Substitutions in a minibinder designed against ribonuclease VapC

The starting design is a 64-residue minibinder with an arginine-rich leading loop and two helices, the first of which lies across a largely helical face of the bacterial ribonuclease VapC. Every structure and binding outcome described here is computed, not measured.

Target sequence: MQARGLIDTGAILALLDADDRWHERCREAFESLRLPLATTPAILAEVFHLLGDHPRDVAATWRFLRSGAVTLLPVTDADSGAMEALMKRYRDRPMDFADATLVHLAEREKLTTILTVDHADFETYRIGKRKRFRVVPTR

Starting binder sequence: MSRRRSSGSGSRRRSEEEILRIIIRAYEHFLEKELPNVPPEGEEAEQLERFRRRYKELKRELAQ

Binder I19, I22, I23, A26, Y27 and F30 cover a mostly nonpolar strip that includes target L16, F30, L35 and F64. Around it, binder E16 and E61 form salt bridges with target R63, and binder E34 with target R34. The second helix sets binder F51 against target M1, L35 and P36. Each mutant is made from, and compared with, the best binder so far, called the parent.

After R25->L, F30->W and L58->F, the binder likely binds far more loosely. In the parent, R25 lies against target E31, F30 rests on target R34 and L35, and L58 grazes target S67. The mutant cannot be placed reliably, so any relief of the repulsion between binder R25 and target R27 appears to be outweighed.

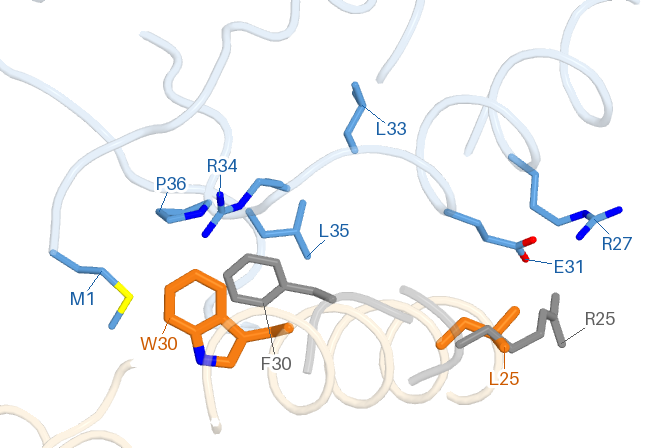
Binder F30->W and R25->L are shown with target R27, E31, R34 and L35, with old side chains gray, new ones orange and target residues blue. Dashes in these pictures mark polar contacts in a single prediction; a bond that most other predictions lack is treated as absent in the text.

From what the model says, combining E16->R, L20->F and A26->K likely diminishes binding greatly. Binder position 16 trades its salt bridge with target R63 for one with target D57, binder F20 meets target R63 and F64, and binder K26 hydrogen-bonds to the target backbone at E31 and L33. However, the binder shifts, its position 26 leaves target F30, and its R14 loses a backbone hydrogen bond to target L16. The new contacts may come at the expense of the original fit.

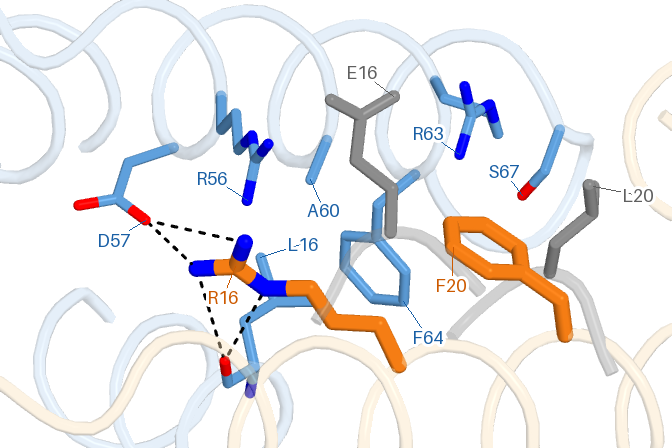
Binder E16->R and L20->F appear with target L16, D57, R63 and F64, with the parent laid onto the mutant's pose.

Carrying I22->L, R25->L and E44->L, the design is probably a much weaker binder than the parent. Binder I22 originally sits against target R27 and F30, while binder E44 only brushes target R4. No dependable pose emerges. Side-chain shape may matter at position 22, but the loss of two charged residues could also be responsible.

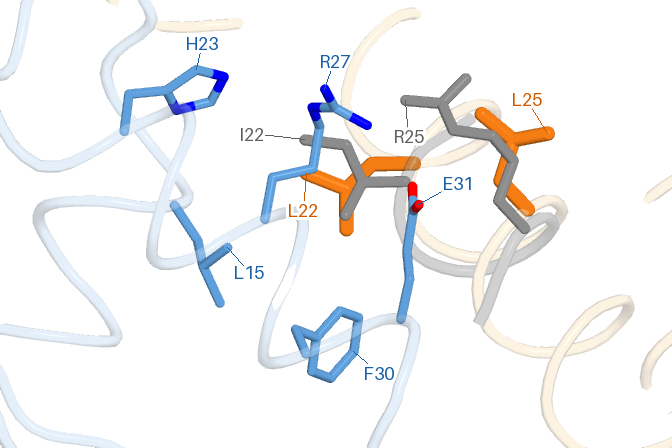
Binder I22->L and R25->L are shown with target R27, F30 and E31.

The S9->T, F30->P, E34->Q mutant should bind the target far less avidly than the parent. Its placement is uncertain. Binder S9 has no steady contact to lose, but proline plausibly distorts the first helix while removing the ring that covers target L35, and glutamine cannot keep the salt bridge with target R34.

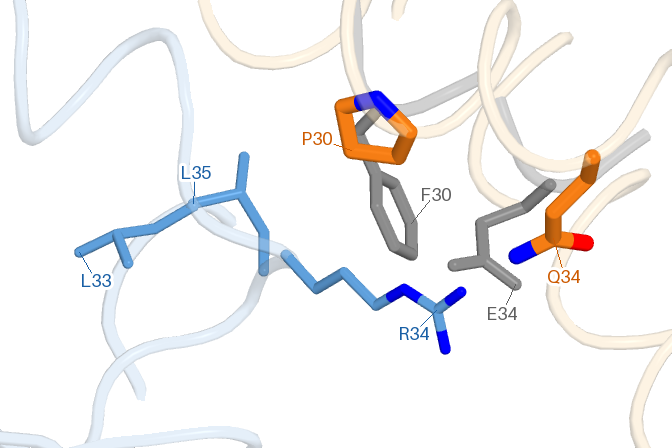
Binder F30->P and E34->Q are drawn beside target L33, R34 and L35.

For R5->Y, E16->D and L58->I, the predicted effect on binding is strongly unfavorable. Of these binder positions, only E16 engages the target appreciably, at target A59, A60 and R63. Aspartate keeps the charge with a shorter reach, but the mutant has no reliable pose, and the contacts do not explain so large a loss.

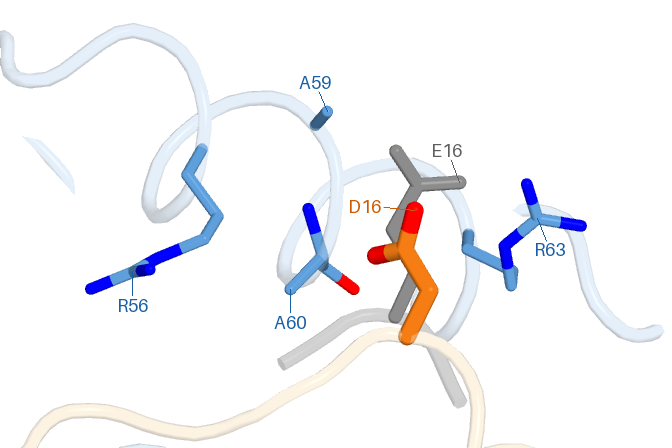
Binder E16->D is shown with target A59, A60 and R63.

Together, I22->W, I23->W and Y27->H amount to a large downgrade in predicted binding. The parent's isoleucines fit against target F30 and F64, and its Y27 hydrogen-bonds to the target backbone at S67. The model finds no convincing arrangement for the mutant, perhaps because two tryptophans are too bulky for this closely fitted surface.

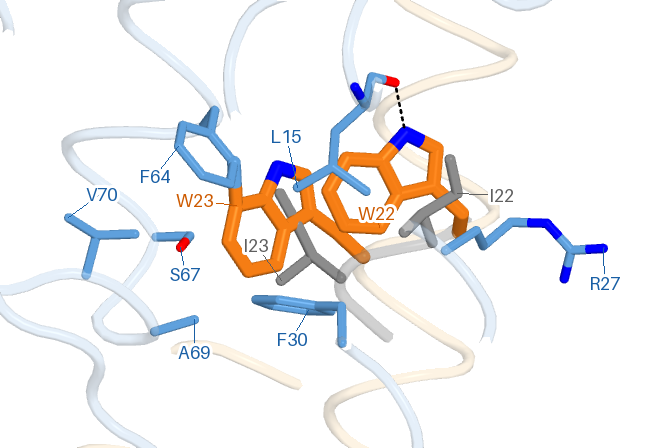
Binder I22->W and I23->W appear with target R27, F30, F64 and S67.

After R14->S, R25->Q and Y27->Q, the binder likely holds the target far more loosely. Its position is unresolved. Serine could in principle keep the backbone hydrogen bond from binder R14 to target L16, but it offers less surface, and glutamine at binder position 27 removes the ring lying against target L35 and A69.

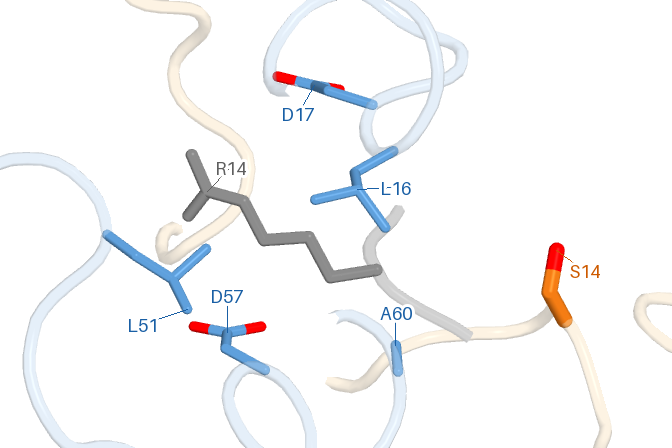
Binder R14->S is shown near target L16 and D17, with the mutant laid onto the parent's pose.

According to the model, the set I23->S, A26->M and F51->V likely diminishes binding sharply. Binder S23 keeps contact with target R63 but loses target F64 and S67, and binder V51 meets target S67 in place of target M1, L35 and P36. The pose shifts, with binder M26 reaching target L15, L16 and F64. Shrinking one central side chain while enlarging another may reseat the helix.

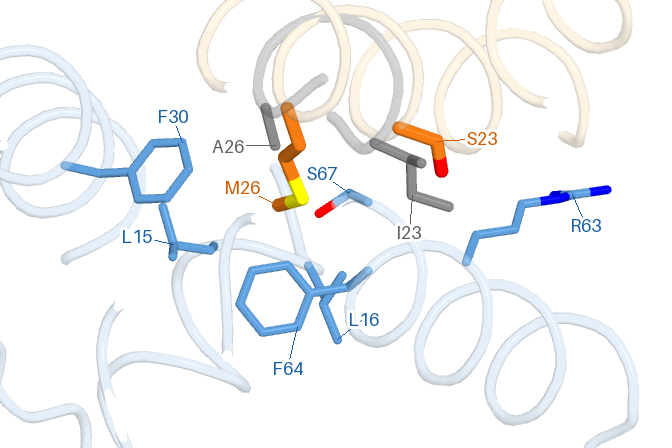
Binder A26->M and I23->S appear with target L16, F30, R63 and F64, with the parent laid onto the mutant's pose.

Carrying E16->T, H29->N and F51->M, the design is probably a stronger binder than the parent. Binder T16 touches target R63 without the former salt bridge, which therefore seems dispensable. Where binder H29 leans on target E31 and S32, the new asparagine hydrogen-bonds to the backbone of target E31. Binder M51 keeps a nonpolar contact with target L35, binder L20 settles against target R63, and binder R25 no longer crowds the like charge of target R27. No single substitution can be credited, and all three pass into the new parent.

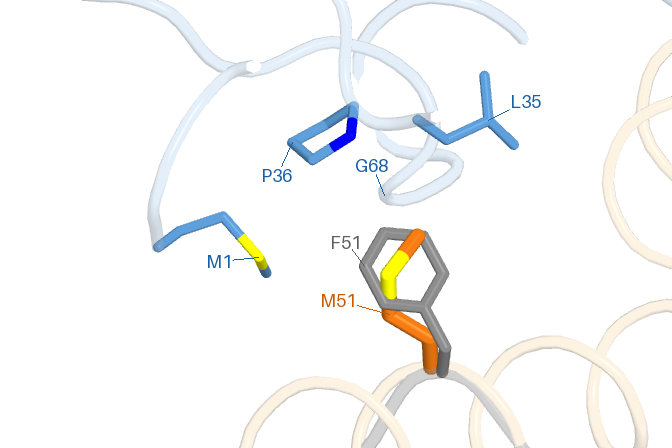
Binder F51->M is shown with target M1, L35 and P36.

The S15->P, K33->R, E49->R mutant should bind the target more avidly than the parent. Binder S15 only skims target A60, whereas the proline rests against target R56 and A60, at the start of the helix where its ring is generally well tolerated. Binder R33 turns a marginal contact into a hydrogen bond with the backbone of target S32, and binder position 49 still has no steady partner. The pose shifts and binder R14 loses contacts, but the added grip near both ends of the helix may outweigh this. This mutant becomes the parent.

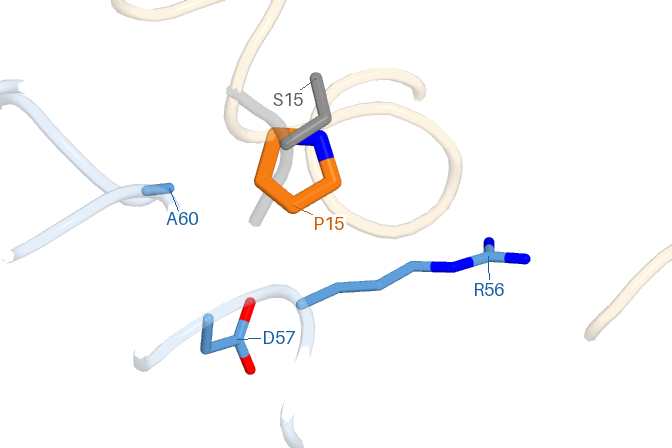
Binder S15->P is drawn beside target R56, D57 and A60.

For G8->S, G10->E and R25->K, the predicted effect on binding is about neutral. Binder S8 finds no steady partner, binder E10 gains a backbone hydrogen bond to target R56, and binder K25 lies against target E31 as the arginine does. A bond from a flexible loop may be worth little, and the parent is retained.

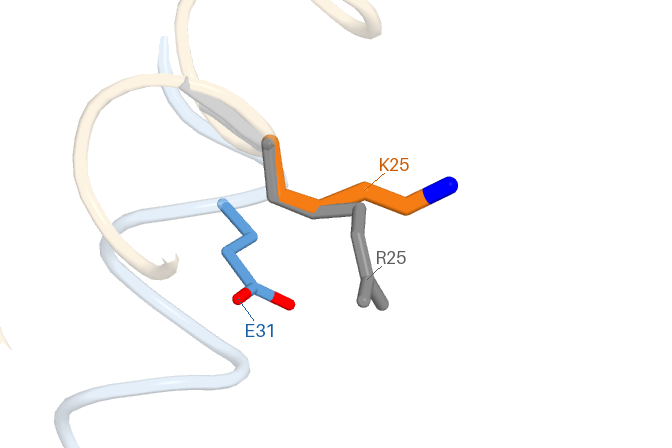
Binder R25->K is shown with target E31.

The combination S11->T, I22->E and E34->A is best read as a major downgrade to expected binding. The mutant has no trustworthy pose. Binder S11 makes no steady contact, so the likelier causes are a carboxylate facing the nonpolar ring of target F30 and the lost salt bridge with target R34.

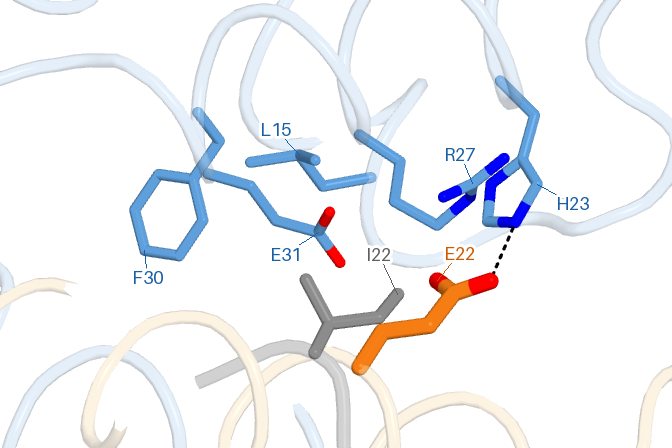
Binder I22->E appears with target R27, F30 and E31.

After Y27->F, L58->Y and E61->W, the binder likely binds much less tightly. Binder F27 still meets target L35 but lacks the hydroxyl, and the parent's hydrogen bonds to the target backbone at S67 and A69 disappear. Binder Y58 lies against target R63 and S67, while binder W61 gives up the salt bridge with target R63. The pose shifts, and binder P15 and T16 lose contacts. The added aromatic surface apparently fails to replace the polar links.

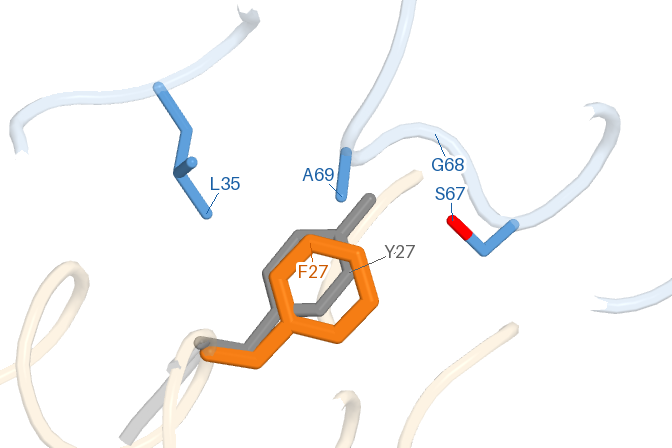
Binder Y27->F is shown with target L35, S67, G68 and A69.

The model suggests that P15->Y, I19->P and Y27->S together greatly diminish binding. Binder Y15 still meets target R56 and adds a backbone hydrogen bond to target D57. However, where binder I19 nestles among target L15, L16, A60 and F64, the proline reaches only target L16, and binder S27 hardly meets target L35. The pose shifts, and a proline a full turn into the helix may also bend it.

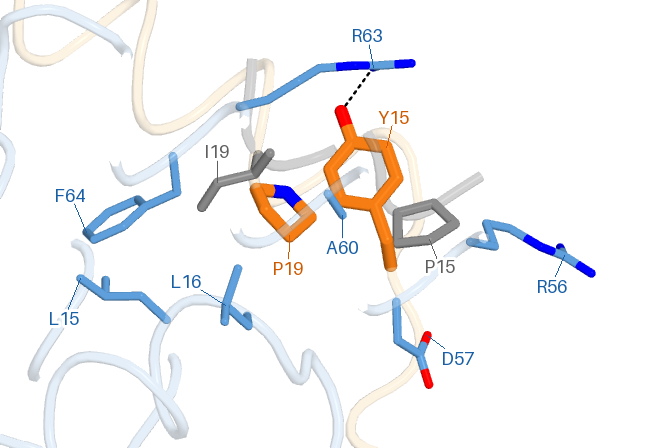
Binder I19->P and P15->Y appear with target L15, L16, R56, A60 and F64.

Carrying I22->K, I23->H and R25->N, the design is probably a far weaker binder than the parent. No clear binding arrangement is found. Polar side chains replace the isoleucines covering target F30 and F64, which plausibly makes burial costly, and the lysine may also repel target R27.

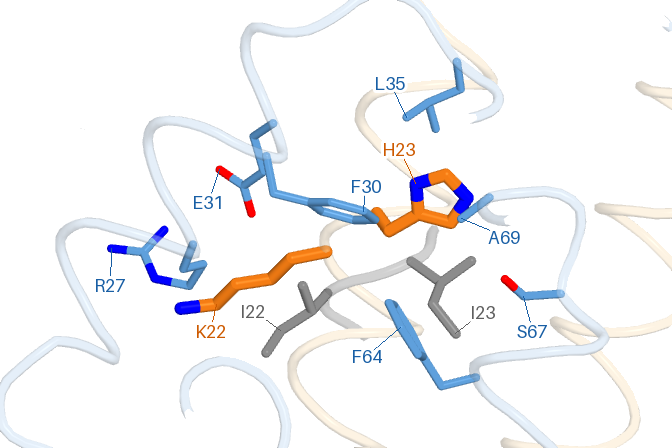
Binder I23->H and I22->K are shown with target R27, F30, F64 and S67.

The R12->Q, I23->F, A26->R mutant should bind the target much less avidly than the parent. It cannot be positioned with confidence. Binder R12 is peripheral, but binder I23 fits against target F64 and S67, and binder A26 against target F30 and E31. Larger residues at these central positions may hold the helix off the surface.

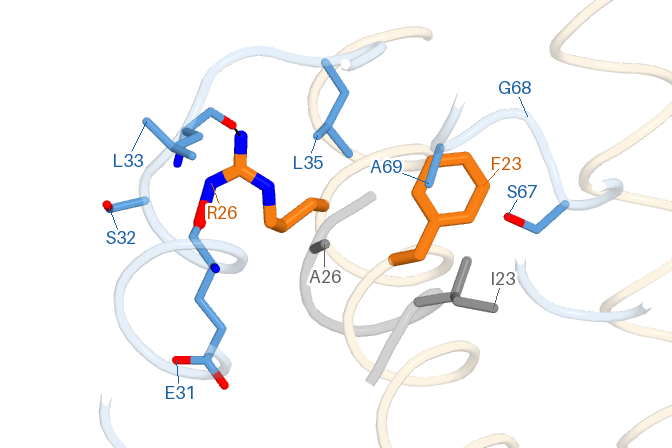
Binder I23->F and A26->R are drawn with target E31, L35, S67 and A69.

The best design overall carries S15->P, E16->T, H29->N, K33->R, E49->R and F51->M. It has a confidently modelled interface and is predicted to bind far better than the starting design.

Final binder sequence: MSRRRSSGSGSRRRPTEEILRIIIRAYENFLERELPNVPPEGEEAEQLRRMRRRYKELKRELAQ

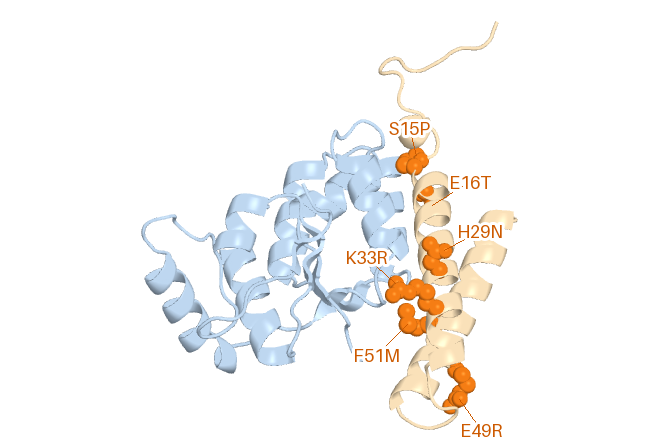
The final complex is shown with the target pale blue, the binder pale orange and the side chains that differ from the start as orange spheres.

The predictions favor a helix with a closely fitted nonpolar center, although each positional preference is inferred from substitutions made in groups. Isoleucines at binder positions 19, 22 and 23 and a small alanine at 26 cover target L15, L16, F30 and F64. Binder Y27, F30 and M51 gather around target L35, with the tyrosine also bonding to the target backbone. Toward the ends of the helix, the predictions favor binder P15 and T16 against target R56, A60 and R63, and hydrogen-bond donors at binder 29 and 33 for the target backbone at E31 and S32. Acidic residues at binder 34 and 61 suit target R34 and R63, and binder 25 appears to accept arginine or lysine. The predictions disfavor bulky or polar replacements at binder 22, 23 and 26, loss of the tyrosine at 27, and proline in the body of the helix.